The target was a bacterial DUF2442 domain-containing protein.

Target sequence: MATDIWFDQDKLYVNLSDGREIGIPLEWFPRLKNATPEQKSKWKLIGKGIGIHWSEIDEDIAVECLIQPEAFPILL

Starting antibody Fv, numbered sequentially along each chain: VH: QVQLVQSGAEVKKPGASVKVSCKASGYNVNFRFIHWVRQAPGQGLEWMGYIIIFFDTAKYNEKFKGKATMTSDTSASTAYMELSSLRSDDTAVYYCARLVPHSPRSHYWGQGTTVTVSS VL: DIVMTQSPSTLSASVGDRVTITCKASQSVGDELAWYQQKPGKAPKLLISDASTLQSGVPSRFSGSGSGTEFTLTISSLQPDDFATYFCQQYDDGLLTFGQGTKLEIK

Computed backbone of the complex, before any changes:
């Protein structure tokens, strides 16, 4: 389950409840990549961390999807 | 227009099975939660579980384990729910839905699929 | 599981009345609560999210309040279009739970 998120110029970072920290390329999520810092900061957890939702850009991500990188072929 | 479109009404005999489909049109839902909710005649709403289409991965309400099987077809952006060993008390309207209540653009219900089980 | 209990189960009222529907959670859900309206033969319609946030296109006579374990939906002046069934729903733990519903009938 996700517990916290943050960004740098190239990646979304997610802390997991099992102690892992994962970095995800923003290229996989064009709406997040093109969002302003304020829009990216307006997120909420779904179900205490099974998902993440950004209301201003209408993006949500199931956290399980981020853990299995072979399930993410090039999305663009 | 973004929609969740479900398959048509079904009439079945006890002991049969039925497979209901839920196709997303207008945007990509593969990485999102698709919920299944049922409503028996004159009754309230019951959450059955969710599926993440891309992984074909489902989470079930314990009440429906063994009765319902949720699957998906990623290339078709479609979720499926199969009900097995149908009984008369499985008669209900079955909805698929994207439920993100604090965002109306992220909140869609399918039109519902009526499943009638009669002997 | 979080159990959501609505009261009353049925409410008879007249046009122009103020009506109040209550929803109780078996444990705290913070403000992670939605209210839905459902008319016969139709899917539910979201009215209020996050306990008190009115959705776009929903008349201002609808309001929600509460936090934690007790929540209220209020219709300040009932209109003919408001006769329907109303559900609360919690989304705090990722396992969705609906209240049993309140049928609002014309008196």
């Amino acid at each position: 389950m996700a517990t916290d998120i943050w960004f740098d110029q190239d990646k979304l970072y997610v802390n997991l409840s099992d102690g892992r920290e994962i970095g995800i390329p923003l290229e996989w999520f064009p709406r997040l990549k093109n969002a302003t810092p304020e829009q990216k900061s307006k997120w909420k957890l779904i179900g205490k961390g099974i998902g993440i939702h950004w209301s201003e850009i209408d993006e949500d991500i199931a956290v399980e999807c981020l853990i299995q990188p072979e399930a993410f072929p090039i999305l663009l | 227009q973004v929609q969740l479109v479900q398959s048509g009404a079904e009439v079945k005999k006890p002991g049969a099975s039925v497979k209901v489909s839920c196709k997303a049109s207008g945007y990509n839902v593969n990485f999102r939660f698709i919920h299944w909710v049922r409503q028996a005649p004159g009754q309230g709403l019951e959450w059955m579980g969710y599926i993440i289409i891309f992984f074909d991965t489902a989470k079930y309400n314990e009440k429906f384990k063994g009765k319902a099987t949720m699957t998906s077809d990623t290339s078709a952006s479609t979720a499926y729910m199969e009900l097995s060993s149908l009984r008369s008390d499985d008669t209900a309207v079955y909805y698929c839905a994207r439920l993100v209540p604090h965002s109306p653009r992220s909140h869609y219900w399918g039109q519902g699929t009526t499943v009638t089980v009669s002997s | 599981d979080i159990v959501m209990t609505q009261s009353p189960s049925t409410l008879s009222a007249s046009v122009g009345d103020r009506v109040t529907i209550t929803c109780k959670a078996s444990q705290s859900v913070g403000d992670e609560l939605a209210w839905y309206q459902q008319k016969p033969g139709k899917a539910p319609k979201l009215l209020i999210s996050d306990a008190s946030t009115l959705q776009s296109g929903v008349p201002s006579r609808f309001s929600g309040s509460g936090s934690g374990t007790e929540f209220t939906l209020t219709i300040s002046s009932l209109q003919p279009d408001d006769f329907a069934t109303y559900f609360c729903q919690q989304y705090d733990d990722g396992l969705l739970t609906f209240g049993q519903g309140t049928k609002l009938e014309i008196k």

All structures and binding outcomes described here were predicted by computation rather than measured.

## Heavy R105K

The first mutant exchanged heavy Arg105, in CDR-H3, for lysine. The starting design, which served as the initial lead, could not be placed reliably on the target, so the arginine's contacts were unknown. The binder bearing R105K was predicted to engage the target about as tightly as the start, and the change was not kept. Lys105 lay against target Asp58, but trading one positive side chain for another apparently added little.

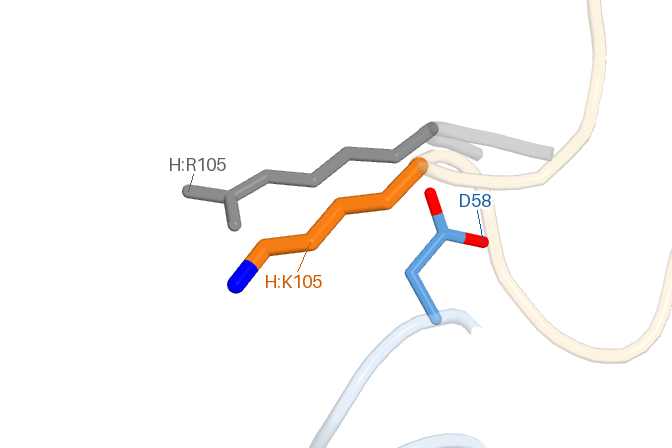
Heavy R105K beside target Asp58, with the old side chain in gray, the new one in orange and the target residue in blue. Dashes in these pictures mark polar contacts in a single prediction; only those that persist from model to model count as bonds in the text.

## Heavy S103R

Heavy Ser103, a CDR-H3 residue likewise without assignable contacts, became arginine. With S103R in place, the binder appeared in the model to underperform the current lead. The mutant had no dependable binding geometry, which left the cause unresolved.

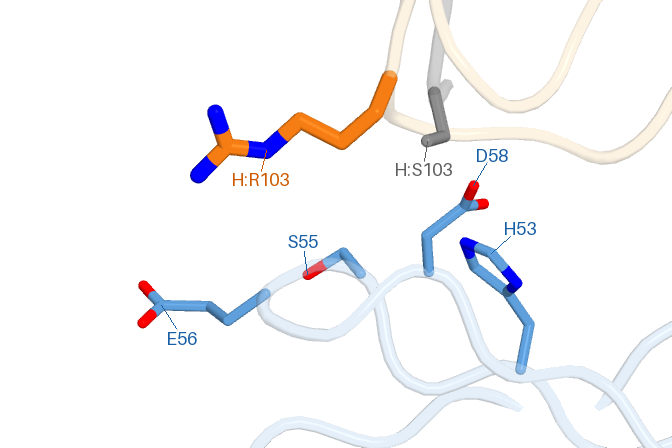
Heavy S103R with target His53, Ser55, Glu56 and Asp58.

## Light G94A

In CDR-L3, light Gly94, whose partners were also unknown, was replaced by alanine. When G94A was introduced into the current lead, predicted binding held steady. Alanine adds a methyl group and restricts the backbone, but the placement of the antibody remained uncertain, and glycine was retained.

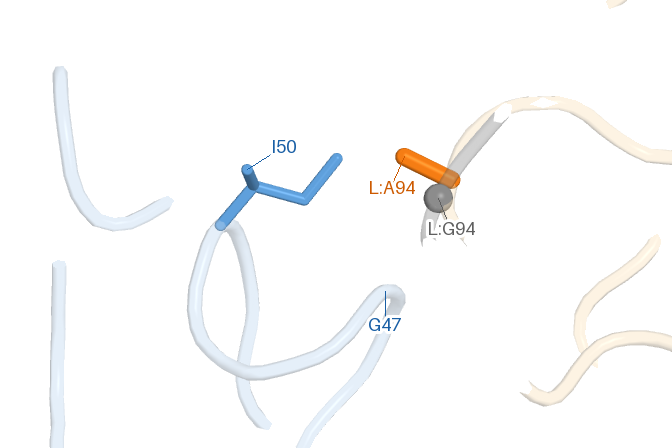
Light G94A with target Gly47 and Ile50.

## Light D92E

Light Asp92, another CDR-L3 residue with undefined contacts, was lengthened to glutamate. The binder bearing D92E was expected to engage the target about as tightly as the current lead. Glu92 rested against target Lys48 and formed a salt bridge with it. Because the change conserved the negative charge, it may have offered nothing that aspartate could not, and it was set aside.

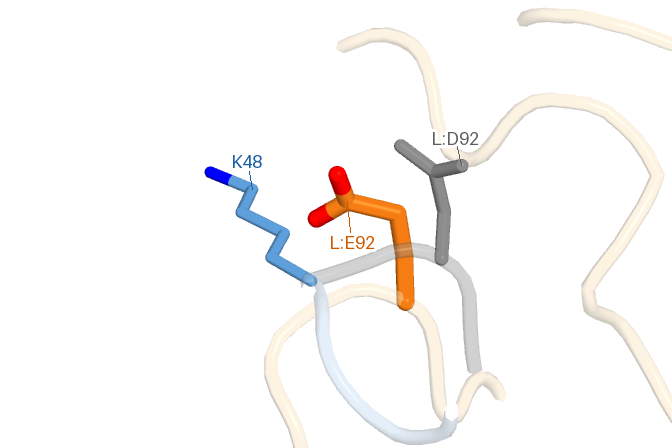
Light D92E beside target Lys48.

## Heavy V100H

Histidine replaced heavy Val100 in CDR-H3, where the valine's position against the target was unsettled. With V100H in place, the modelled binder fell short of the current lead. A larger, more polar side chain may have suited the site poorly, although no reliable complex was available to support this reading.

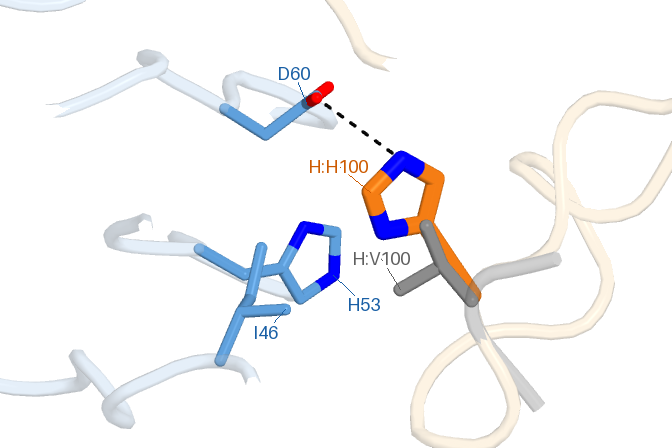
Heavy V100H with target Ile46, His53 and Asp60.

## Light D50Y

Light Asp50, in CDR-L2, had no established partner and was changed to tyrosine. When D50Y was introduced into the current lead, predicted binding declined. Either the lost negative charge or the added bulk could have been responsible, but the mutant's orientation was too uncertain to say.

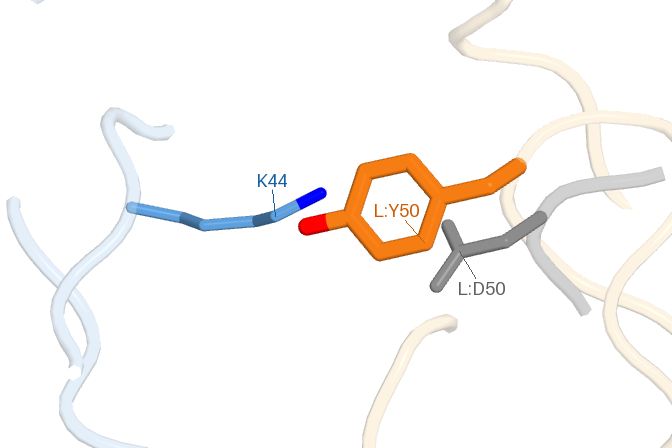
Light D50Y beside target Lys44.

## Heavy F54K

In CDR-H2, heavy Phe54, whose contacts were undetermined, became lysine. The binder bearing F54K was predicted to hold the target about as tightly as the current lead. Lys54 touched target Ala71, so its aliphatic stem may have stood in for part of the ring. The change was not carried forward.

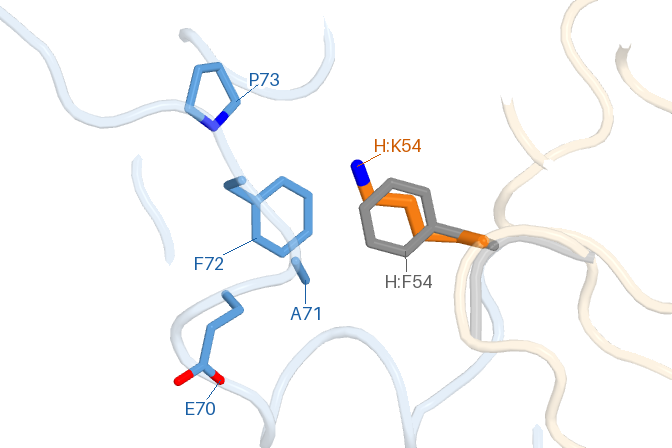
Heavy F54K with target Glu70, Ala71, Phe72 and Pro73.

## Light D92F

Light Asp92, still without defined contacts in the lead, was next replaced by phenylalanine. With D92F in place, the binder appeared to match the current lead in computed binding, and aspartate stayed. No trustworthy arrangement of the complex emerged. Since both glutamate and phenylalanine were tolerated, the position probably contributed little in this background.

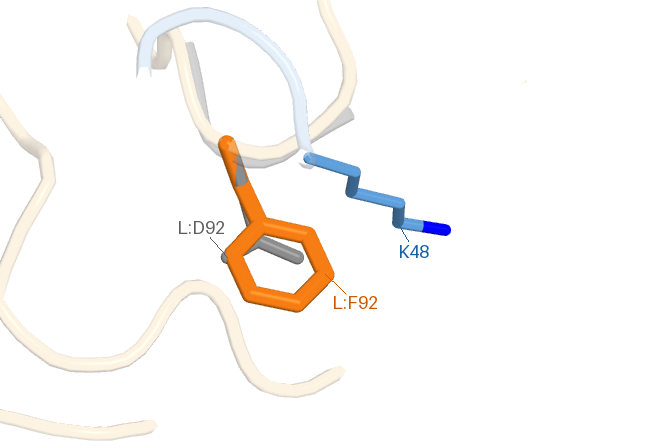
Light D92F beside target Lys48.

## Heavy R32K

Heavy Arg32, in CDR-H1, had no assignable partners and was exchanged for lysine. When R32K was introduced, predicted binding improved, and the mutant became the current lead.

Lys32 formed a salt bridge with target Glu59, lay against target Asp60 and donated a hydrogen bond to that residue's backbone. As the charge was unchanged, the gain probably came from shape: a compact ammonium group may have fitted this acidic strand better than a broad guanidinium group.

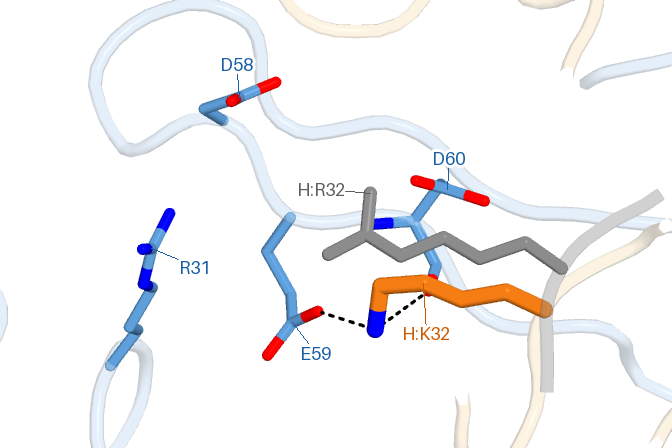
Heavy R32K with target Arg31, Asp58, Glu59 and Asp60.

## Heavy F55I

In the lead carrying R32K, heavy Phe55 of CDR-H2 contacted target Cys65, Gln68, Glu70 and Ala71. It was replaced by isoleucine. The binder bearing F55I was predicted to engage the target far more tightly than the current lead, and took its place.

Ile55 kept target Cys65 and Gln68 but exchanged Glu70 and Ala71 for the helical Glu64. Elsewhere, heavy Tyr27 gained packing and a hydrogen bond with target Arg31, while heavy Phe54 lost contact with target Ile74. The smaller, branched side chain may have let the heavy chain settle more favorably as a whole.

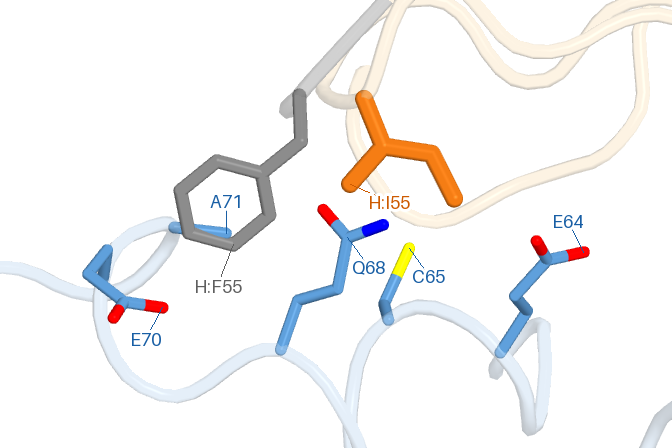
Heavy F55I with target Glu64, Cys65, Gln68, Glu70 and Ala71.

## Heavy F31Y

Heavy Phe31, in CDR-H1, sat against target Phe29, Cys65 and Phe72 and shared a backbone hydrogen bond with target Ala62. It was changed to tyrosine. With F31Y in place, the binder appeared in the model to outbind the current lead, and the change joined R32K and F55I.

Tyr31 preserved those contacts, added packing against target Glu59 and Ile61, and hydrogen-bonded to Glu59. Heavy Phe54 also reached target Pro73, although heavy Tyr27 lost its hydrogen bond to target Arg31. Tyrosine probably suited a hydrophobic patch with an acidic edge, offering its ring to one and its hydroxyl to the other.

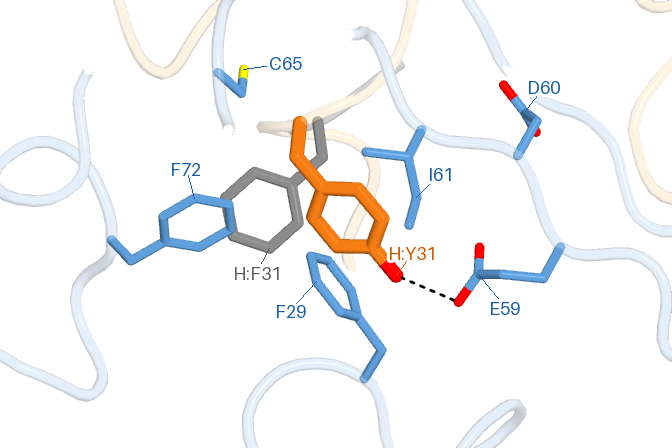
Heavy F31Y with target Phe29, Glu59, Asp60, Ile61, Cys65 and Phe72.

## Heavy F33Y

The same substitution was made at heavy Phe33 of CDR-H1, which rested on target Ile50, Gly51 and Ala62. When F33Y was introduced into the current lead, predicted binding declined sharply.

Tyr33 hydrogen-bonded to the backbone of target Ile50 and still touched Ile50 and Ala62, but no longer Gly51. Heavy Phe54 also lost target Pro73. Accommodating the hydroxyl may have displaced the ring from a close fit against the strands, at a cost the new bond did not repay.

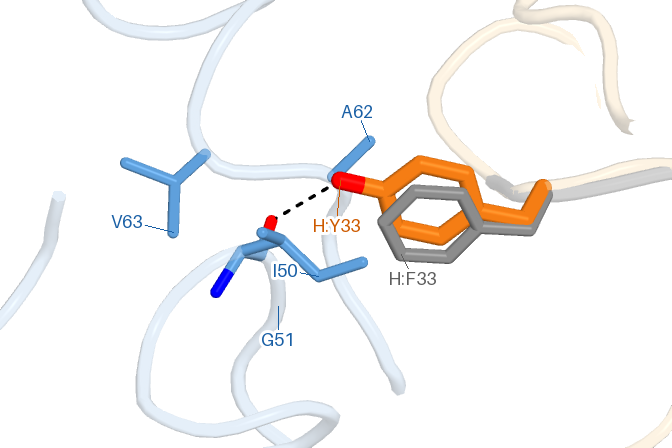
Heavy F33Y with target Ile50, Gly51, Ala62 and Val63.

## Heavy S106R

Heavy Ser106, in CDR-H3, hydrogen-bonded to target Asp58 through both backbone and side chain, and was replaced by arginine. The binder bearing S106R was expected to engage the target less tightly than the current lead.

Arg106 lay against target Asp58 and formed a salt bridge with it, but came near the positively charged target Arg31. That repulsion, together with the loss of the serine's hydrogen bonds, probably outweighed the new ion pair.

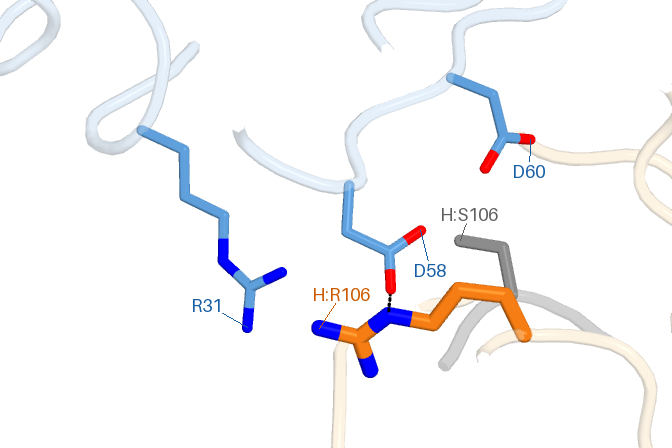
Heavy S106R with target Arg31, Asp58 and Asp60.

## Heavy R98W

Heavy Arg98 of CDR-H3, which formed a salt bridge with target Asp60, became tryptophan. With R98W in place, the modelled binder appeared to underperform the current lead.

Trp98 packed against target Asp60 and hydrogen-bonded to it. Heavy His102 gained a hydrogen bond to the backbone of target Leu45, while heavy Phe54 parted from target Pro73. A neutral indole was probably a poor substitute for a positive charge beside the acidic strand.

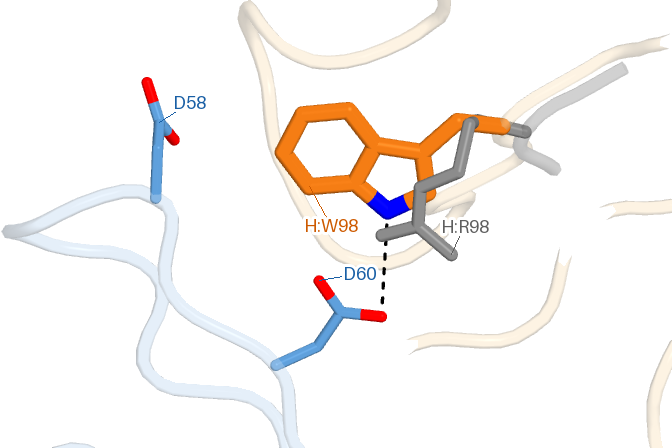
Heavy R98W with target Asp58 and Asp60.

## Heavy F33W

Heavy Phe33, in contact with target Ile50, Gly51 and Ala62, was this time enlarged to tryptophan. When F33W was introduced into the current lead, computed binding fell steeply.

Trp33 retained those partners and added target Ile46 and Ile61. However, heavy Tyr27 lost its packing with target Arg31 and its hydrogen bond to target Glu59, and heavy Tyr31 no longer packed against Glu59. Taken with F33Y, this suggested that the site could not take a side chain larger than phenylalanine without disturbing other contacts.

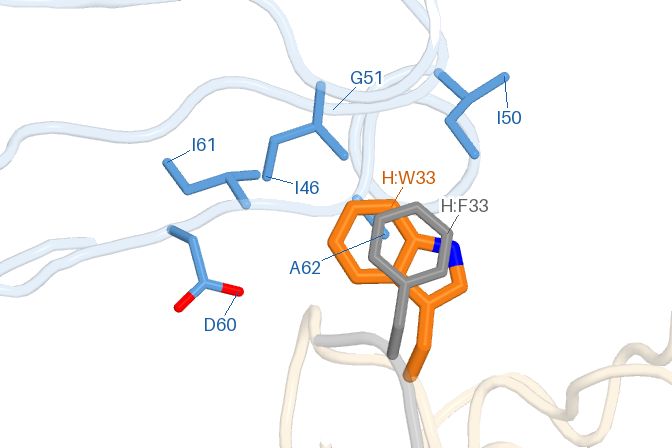
Heavy F33W with target Ile46, Ile50, Gly51, Asp60, Ile61 and Ala62.

## Heavy Y31R

Arginine replaced heavy Tyr31, which touched target Phe29, Glu59, Ile61, Cys65 and Phe72 and hydrogen-bonded to Glu59 and the Ala62 backbone. The binder bearing Y31R was predicted to engage the target less tightly than the current lead.

The arginine kept target Phe29, Cys65, Phe72 and the Ala62 bond, and added a hydrogen bond to the backbone of target Ala71, but lost Glu59 and Ile61. Heavy Val100 gained contact with target Asp60, whereas heavy Lys32 lost its salt bridge to that residue and heavy Tyr27 lost target Arg31 and Glu59. A flexible, charged chain apparently supported the CDR-H1 network less well than the phenol ring.

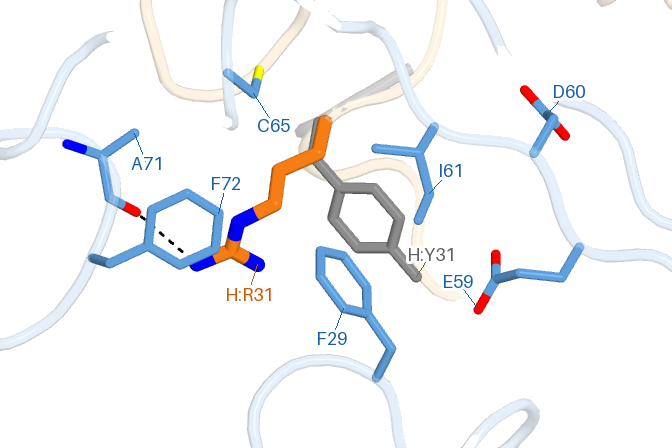
Heavy Y31R with target Phe29, Glu59, Asp60, Ile61, Cys65, Ala71 and Phe72.

## The resulting design

The best design carried heavy R32K, F55I and F31Y. It was predicted to bind far better than the start, and its interface was modelled with confidence.

Final sequence: VH: QVQLVQSGAEVKKPGASVKVSCKASGYNVNYKFIHWVRQAPGQGLEWMGYIIIFIDTAKYNEKFKGKATMTSDTSASTAYMELSSLRSDDTAVYYCARLVPHSPRSHYWGQGTTVTVSS VL: DIVMTQSPSTLSASVGDRVTITCKASQSVGDELAWYQQKPGKAPKLLISDASTLQSGVPSRFSGSGSGTEFTLTISSLQPDDFATYFCQQYDDGLLTFGQGTKLEIK

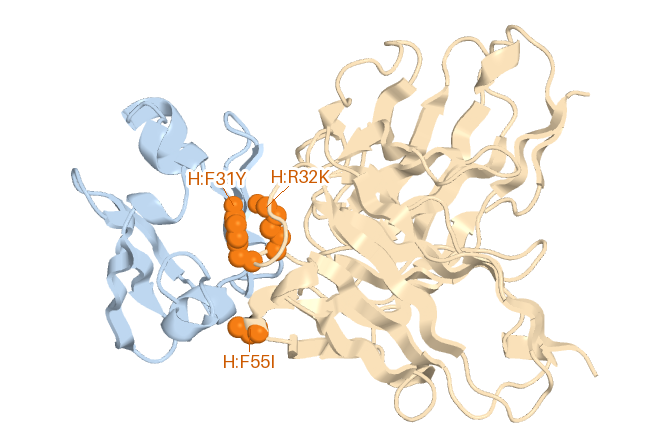
The whole final complex, with the target in pale blue, the binder in pale orange and the side chains that differ from the start as orange spheres.

The predictions favored an interface carried mainly by the heavy chain, with positive charges and hydrogen-bond donors along the target's acidic strand. Heavy Lys32 paired with target Glu59 and Asp60, heavy Arg98 with Asp60, and heavy Arg105 with Asp58. Heavy Tyr27 hydrogen-bonded to target Glu59, and the small heavy Ser103 and Ser106 to target Asp58.

Beside this strand, the predictions favored hydrophobic side chains of the appropriate size: tyrosine at heavy 31 to span target Phe29, Phe72 and Glu59, phenylalanine at heavy 33 against target Ile50, Gly51 and Ala62, and isoleucine at heavy 55 beside target Cys65. Light Asp50 and Asp92 met target Lys44 and Lys48, respectively, although light 92, like heavy 54, tolerated substitution in the starting background.

Above all, the predictions disfavored enlarging heavy Phe33. They also argued against arginine at heavy 31, 103 or 106, histidine at heavy 100, and the aromatic replacements tried for heavy Arg98 and light Asp50. New contacts did not improve predicted binding when they came at the cost of close fit or complementary charge.